A minibinder against an ABM domain, edit by edit

The binder covers a patch of a bacterial ABM domain-containing protein where strands lie beside a helix and neighboring loops. The strands offer aromatic and aliphatic side chains with polar groups among them, and the helix mixes leucines with charged residues.

Target sequence: MIAVLFEAEAVPAAQQRYLALAAELSSGLAELPGFIQIERFQSLSTPGKILSLSWWEDESAVKNWRENREHQSAQEEGKSHIFSHYRIRVAQVMRDYSGPEGRHHV

Starting binder, a helical protein of 87 residues: SDVEDAIDLFEYIEMFLFQLAEMIDRISRNYSEDEVEDVVDLVMRELTRDPNSIFARFLRSPRNRRRMRRVARRIVRAMYRIARRAQ

Predicted starting complex, target first:
């Protein structure tokens, strides 16, 4: 399972518009292959900072993703007027368990 | 794979969501809600105007073009809904 972490800081007016548009788009993301879910969070410590956390199926694609890092260099070319700073991370889930039981050893 | 292409598309959408929204807003002001496909056509043309841009390179793939077109359509429709709600 893959997590995509998008962090961005935006001016307050731009942030509100972003969140409204993002809420409208969420149902359309379900049509994308391997999409599981998305949730967006506001930072408690940095006003105006958001985290977009999305979850994707792909048991076989992690190696190909790492080798396609040229396609991931959009940060170099695609700077946005709306975000003062952004960062994207694509991560493989190593462990997945939930509470209240917590992690169990079998 | 289709999932890798979908995640790449999502990354472009997230990075450029407001750029796409501003472009769509500018274009859609001259069109009505029943002309969504005309607005989408103009948006796709604008994204590919510079053949060396990151959007143009990404959209060389017919699969990526079809997926981006679906996203643009959803944004166009969402912006009309948001505009109605603001009235």
């Amino acid at each position: 399972m893959i997590a995509v972490l998008f962090e961005a800081e935006a001016v307050p007016a731009a942030q509100q518009r972003y969140l409204a548009l993002a809420a409208e788009l969420s149902s359309g993301l379900a049509e994308l292959p391997g999409f599981i879910q998305i949730e967006r969070f506001q930072s408690l410590s940095t006003p105006g900072k958001i985290l977009s956390l999305s979850w994707w199926e792909d048991e076989s694609a992690v190696k190909n993703w790492r080798e396609n890092r040229e396609h991931q260099s959009a940060q170099e070319e695609g700077k946005s007027h709306i975000f003062s700073h952004y960062r994207i991370r694509v991560a493989q889930v190593m462990r997945d368990y939930s509470g209240p039981e917590g992690r169990h050893h079998v | 794979s289709d999932v890798e292409d979908a995640i790449d598309l999502f990354e472009y959408i997230e990075m450029f969501l407001f750029q796409l929204a501003e472009m769509i807003d500018r274009i859609s002001r001259n069109y009505s809600e029943d002309e969504v496909e005309d607005v989408v056509d103009l948006v796709m043309r604008e994204l590919t105007r510079d053949p060396n841009s990151i959007f143009a390179r990404f959209l060389r793939s017919p699969r990526n073009r079809r997926r981006m077109r679906r996203v643009a359509r959803r944004i166009v429709r969402a912006m009309y809904r948001i505009a109605r709600r603001a009235q």

All structures here are computed, and every verdict on binding is a prediction from a modeled interface, not a measurement. Each step alters the baseline, meaning the best design so far. Edited positions are the binder's, while residues written like Y18 are the target's unless marked otherwise.

1. What happens with I to S at position 75, where the isoleucine in helix 4 rests on L25? Prediction: The edit is harmless but no improvement, so the baseline stays. The binder shifts and serine meets L21. New contacts from helix 1 may offset the lost hydrophobic bulk.

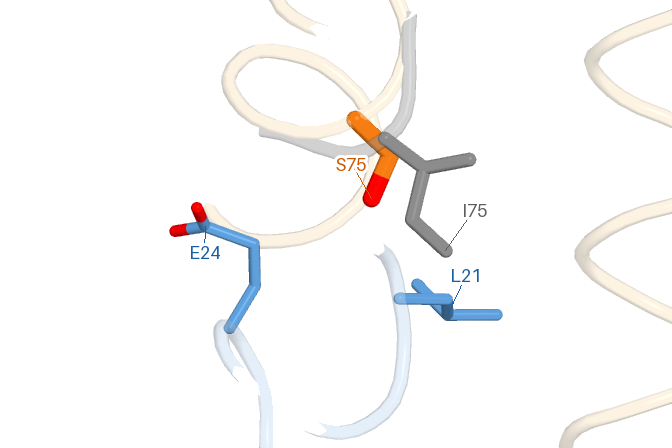
I to S at position 75 near L21 and E24, with the old binder overlaid on the new pose, the old side chain gray, the new one orange and target residues blue. The close-ups each come from a single predicted structure, whose polar contacts are dashed; the text follows the consensus of the predictions, so the two can differ.

2. The binder's E14, in helix 1, touches F6, hydrogen-bonds to Y18 and forms a salt bridge with R40. How does E to Y at position 14 fare? Prediction: It scores below the baseline and is dropped. The model cannot place this variant reliably, so its contacts are unknown. A bulky neutral ring probably cannot replace a carboxylate that serves two polar partners.

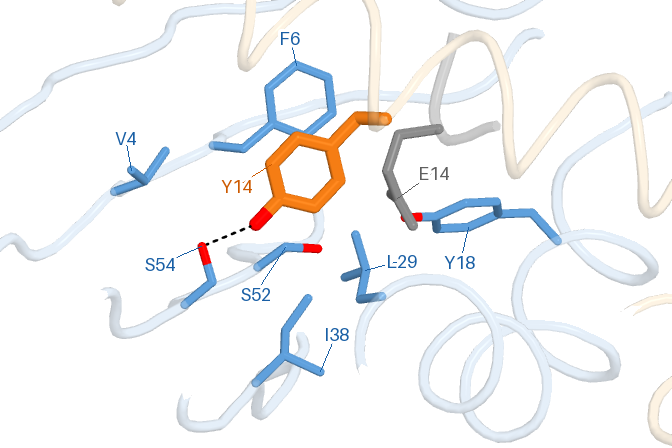
E to Y at position 14, with F6, Y18, I38 and S52.

3. What about E to Q at position 22, where the helix 1 glutamate only grazes R17 and I82? Prediction: This edit is expected to boost binding greatly, and it enters the baseline. Glutamine merely brushes A14, I82 and F83, but the pose moves, bringing the binder's M15 onto F6 and its F18 onto F6 and A8. Removing the charge may let the helix settle better against the strands, since glutamine's own contacts explain little.

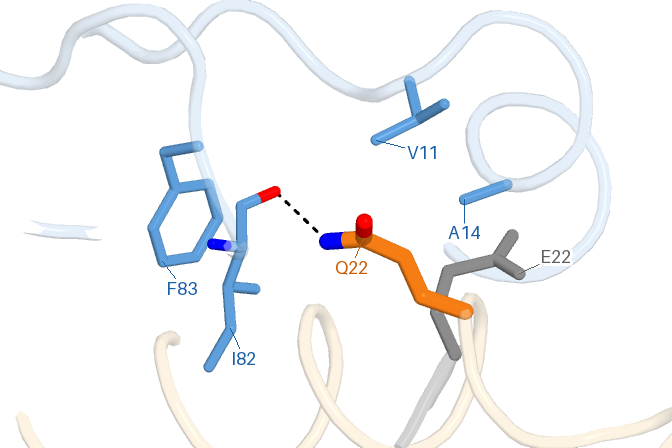
E to Q at position 22 near A14, I82 and F83, with the old binder overlaid on the new pose.

4. Take I to W at position 24, I to E at position 54 and V to W at position 71. The first isoleucine touches R17, the second contacts E76 with a backbone hydrogen bond, and the valine has no stable partner. What follows? Prediction: The trio is helpful, and all three edits carry forward. Tryptophan 24 keeps R17, glutamate 54 skims E77, and tryptophan 71 reaches G28, L29 and L32. Wider coverage by helix 4 is a plausible reason, though no edit is tested alone.

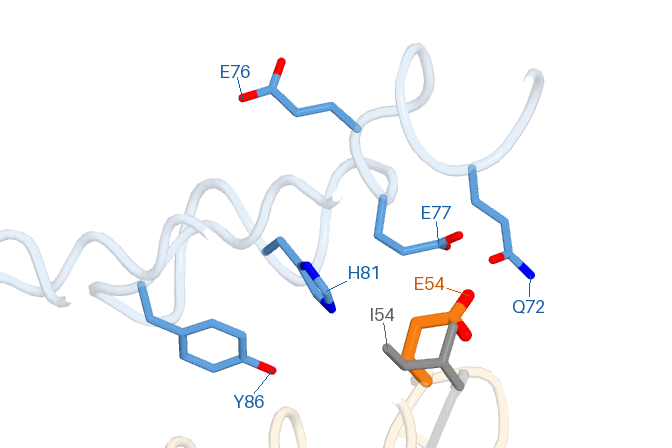
I to E at position 54, with E76 and E77.

5. In helix 1, the binder's I7 lies on I2 and W56, its M15 lies on Y86, and its Q22 brushes A14 and H85. What comes of I to L at position 7, M to N at position 15 and Q to D at position 22? Prediction: Together they are harmful and are discarded. Leucine contacts W56, V62 and W65, asparagine trades Y86 for F6, and aspartate grazes A14 and R17. A polar group among aromatics, or the return of negative charge at 22, could be responsible.

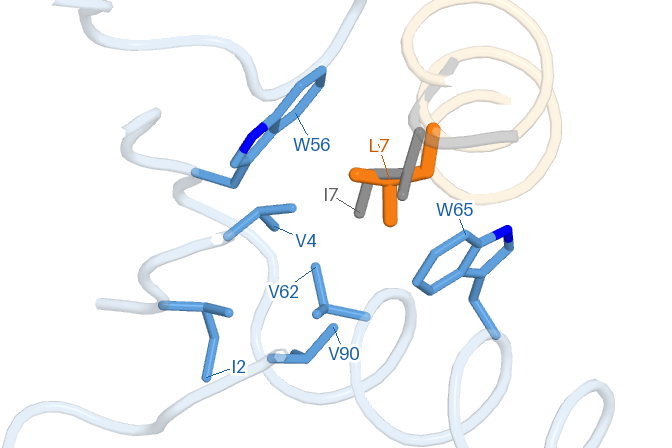
I to L at position 7, with I2, W56, V62 and W65.

6. Consider D to T at position 8, L to K at position 17 and A to G at position 72. The aspartate pairs with R69, the leucine touches Y18, L21 and L25, and the alanine has no lasting contact. Which way does this step go? Prediction: It scores above the baseline and replaces it. Threonine and glycine have no steady partners, while lysine keeps Y18 and L25 but sits near the positive R40. These local changes do not explain the gain. New contacts elsewhere, including a hydrogen bond from the binder's S1 to E59, may contribute.

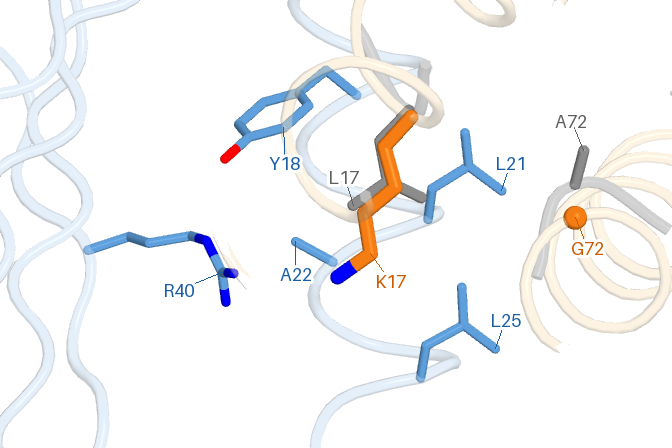
L to K at position 17 and A to G at position 72, with Y18, L25 and R40.

7. The binder's E4 grazes N64 and W65, its A78 sits on E24 and L25, and its I82 covers A20, L21 and E24. How do E to D at position 4, A to Q at position 78 and I to E at position 82 compare? Prediction: The set is expected to diminish binding and is left behind. Aspartate has no steady contact, glutamine adds L21, and glutamate keeps A20 while lying close to E24. The binder's R81 loses its salt bridge to E24, suggesting that an acid is a poor neighbor here.

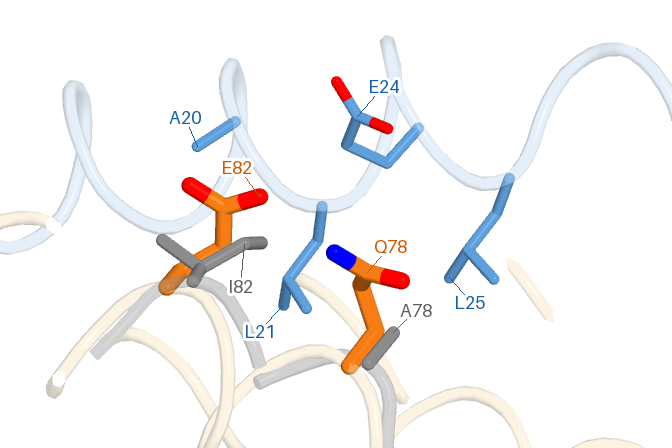
A to Q at position 78 and I to E at position 82, with A20, L21, E24 and L25.

8. What of D to N at position 2, M to F at position 15 and K to M at position 17? The aspartate touches P33, the methionine Y86 and I88, and the lysine Y18 and L25. Prediction: The variant scores level with the baseline, which stands. Asparagine keeps P33, phenylalanine adds F6 and F83, and methionine 17 adds L21 while removing the charge near R40. Contacts lost earlier in helix 1 may cancel these gains.

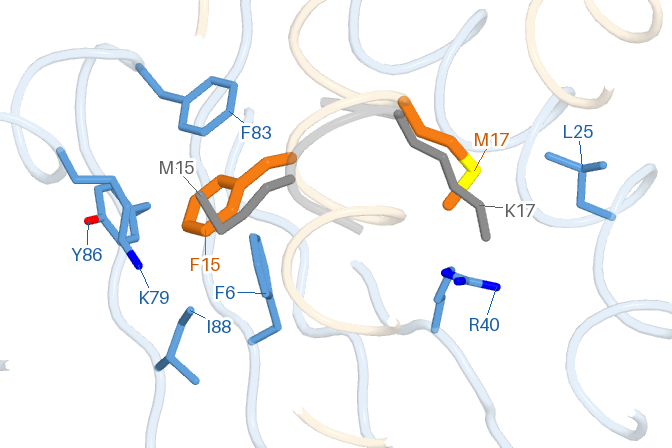
K to M at position 17 and M to F at position 15, with F6, L25, R40 and Y86.

9. Next come S to N at position 1, A to M at position 21 and E to K at position 54. The serine hydrogen-bonds to E59, the alanine nestles against R17 and Y18 with a backbone hydrogen bond to R17, and the glutamate has no regular partner. What is the effect? Prediction: The combination is very harmful and is not kept. In a shifted pose, asparagine bonds to D58 and S60, methionine extends to L21 and F83, and lysine reaches E67 and H71. The binder's E14 loses its salt bridge to R40. Extra bulk at 21 may displace helix 1, though the other edits could too.

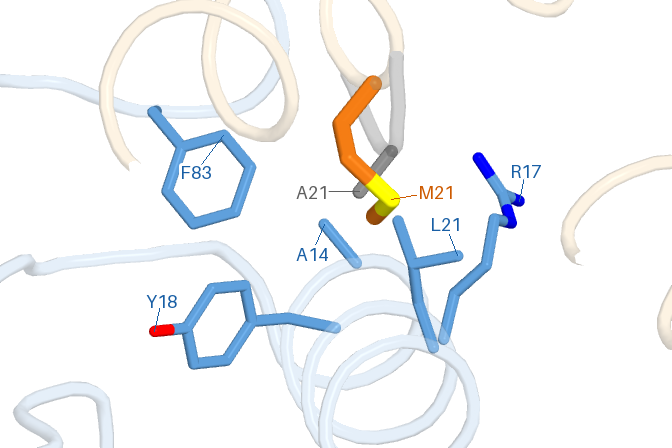
A to M at position 21, with R17, Y18, L21 and F83.

10. Does R to K at position 81 matter, given that the helix 4 arginine forms a salt bridge with E24? Prediction: The swap is harmless, and the baseline is unchanged. Lysine makes the same bridge, so either positive side chain seems to serve.

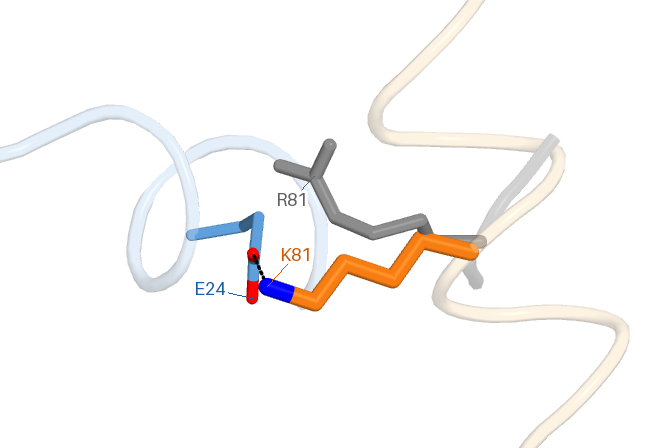
R to K at position 81, with E24.

11. The binder's F18 sits among F6, A8, Y18, Y86 and their neighbors, its A21 lies against R17 and Y18, and its W71 touches G28. What results from F to L at position 18, A to E at position 21 and W to M at position 71? Prediction: This design scores far below the baseline and is set aside. The pose changes, leucine covers less of the strands, and methionine holds no steady contact. Glutamate pairs with R17, but the binder's D25 loses that pairing. Lost aromatic packing and crowding at 21 are both plausible causes.

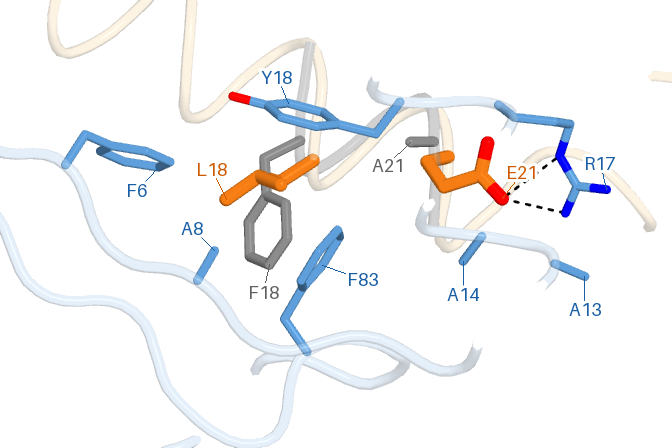
F to L at position 18 and A to E at position 21, with F6, A8, R17 and Y18.

12. And D to A at position 25, where the helix 1 aspartate forms that salt bridge with R17? Prediction: Little changes, so the baseline stays. Alanine only skims R17 and E77. The bridge may be worth little, as is common when water competes for charged groups.

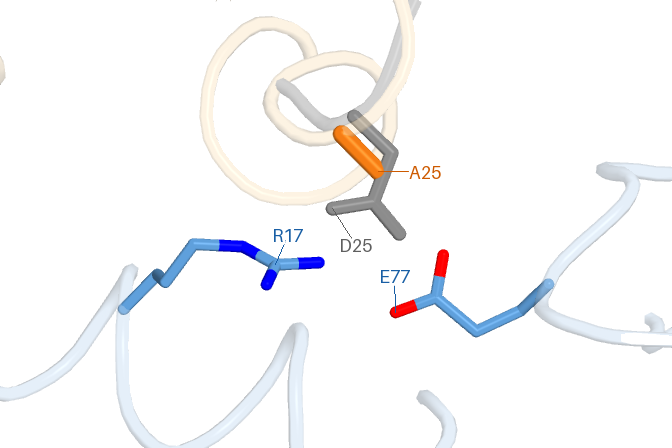
D to A at position 25, with R17 and E77.

13. The binder's D2 touches P33, its E4 grazes N64 and W65, and its K17 lies on Y18 and L25. Where do D to K at position 2, E to A at position 4 and K to Q at position 17 lead? Prediction: They are harmless as a group but are not adopted. Lysine keeps P33, alanine rests on W65, and glutamine keeps Y18 and L25. Charge at these positions appears to matter little.

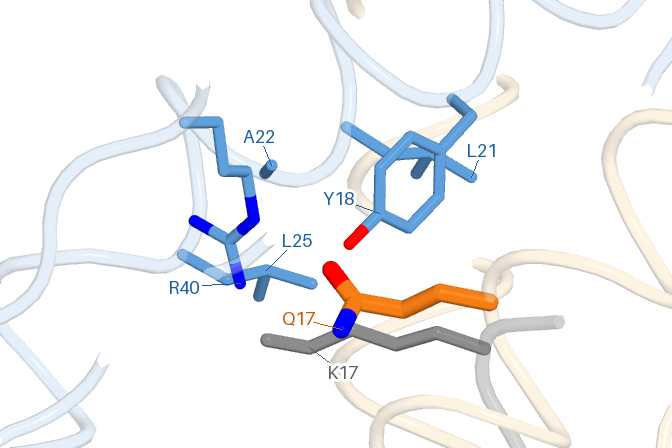
K to Q at position 17, with Y18, L25 and R40.

14. What does E to D at position 35 do, at a loop site with no stable target contact? Prediction: It scores about even, and the baseline holds. Aspartate also lacks a partner and preserves the charge, so the interface probably feels no difference.

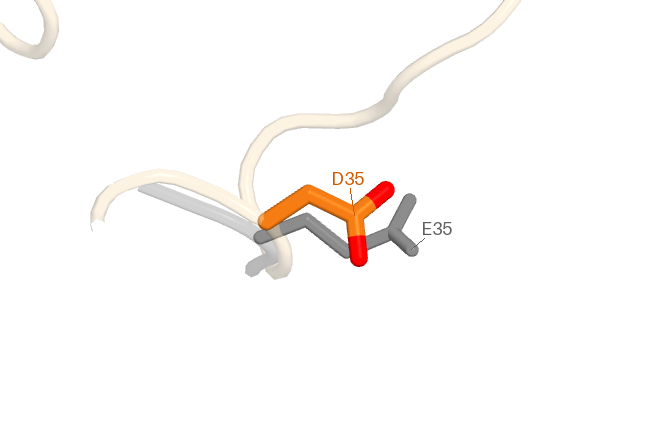
E to D at position 35, with no target residue near enough to draw.

15. Suppose the edits are A to F at position 6, I to V at position 75 and R to H at position 81. The alanine touches L32 and P33, the isoleucine touches L21 and L25, and the arginine pairs with E24. How does the design respond? Prediction: Modeled binding diminishes, and the edits are dropped. Phenylalanine keeps only P33, valine keeps both leucines, and histidine hardly reaches E24. The missing salt bridge or an awkward fit at 6 may account for the loss.

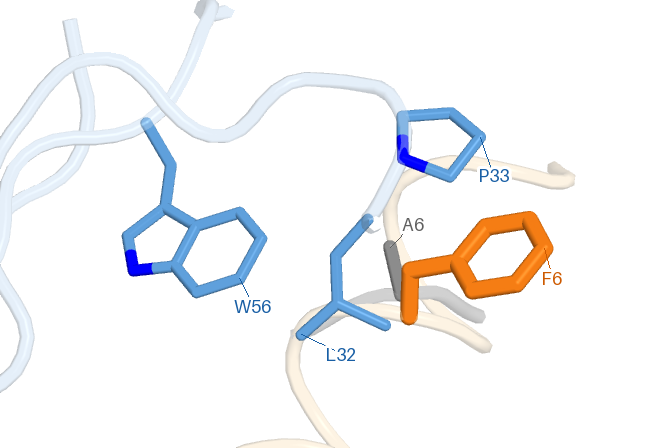
A to F at position 6, with L32, P33 and W56.

16. How about M to T at position 23, a helix 1 site without a lasting target contact? Prediction: The edit is harmless and leaves the baseline in place. Threonine also stays off the target, which likely explains the tie.

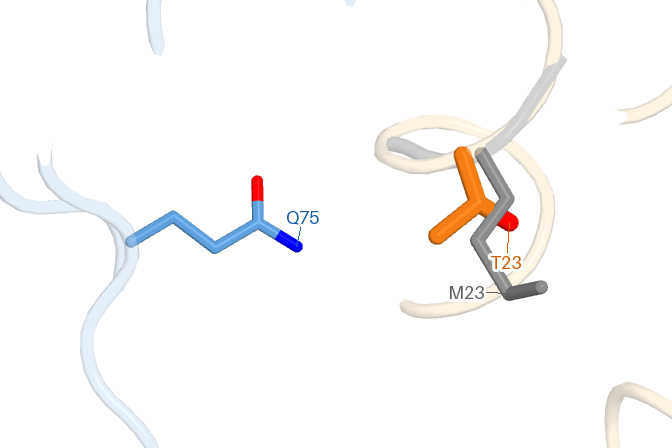
M to T at position 23, with Q75.

The best design is the one from step 6, which scores far above the start and has a confidently predicted interface. It carries the binder residues T8, K17, Q22, W24, E54, W71 and G72.

Final sequence: SDVEDAITLFEYIEMFKFQLAQMWDRISRNYSEDEVEDVVDLVMRELTRDPNSEFARFLRSPRNRRRMRRWGRRIVRAMYRIARRAQ

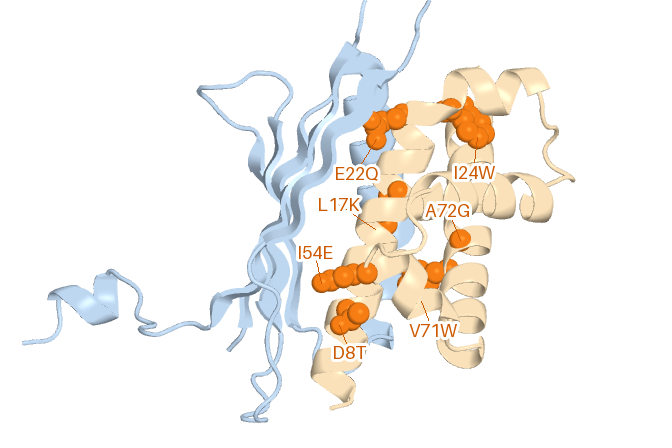
The final complex, with the target pale blue, the binder pale orange and side chains that differ from the start as orange spheres.

What, then, does this target want? Along helix 1, the predictions favor hydrophobic side chains at binder positions 7, 10, 15 and 18 facing the strands, with aromatic rings at 10 and 18, though position 10 is never varied. They favor glutamate over tyrosine at 14, beside Y18 and R40, and neutral glutamine over an acid at 22. Both preferences have support from single edits. A small residue at 21 also looks preferable, although larger ones appear only alongside other edits.

Along helix 4, the predictions favor a positive side chain at 81 for E24 and nonpolar residues at 78 and 82 against the target's helix. Tryptophan at 71 belongs to a helpful set, but its own share is uncertain. Positions 2, 17, 23, 25 and 35 tolerate the substitutions seen in the level steps, as does 75 in the starting design. The changes to avoid, judging from combined edits, are bulk at 21, a smaller side chain at 18, a polar one at 15 and an acid next to E24.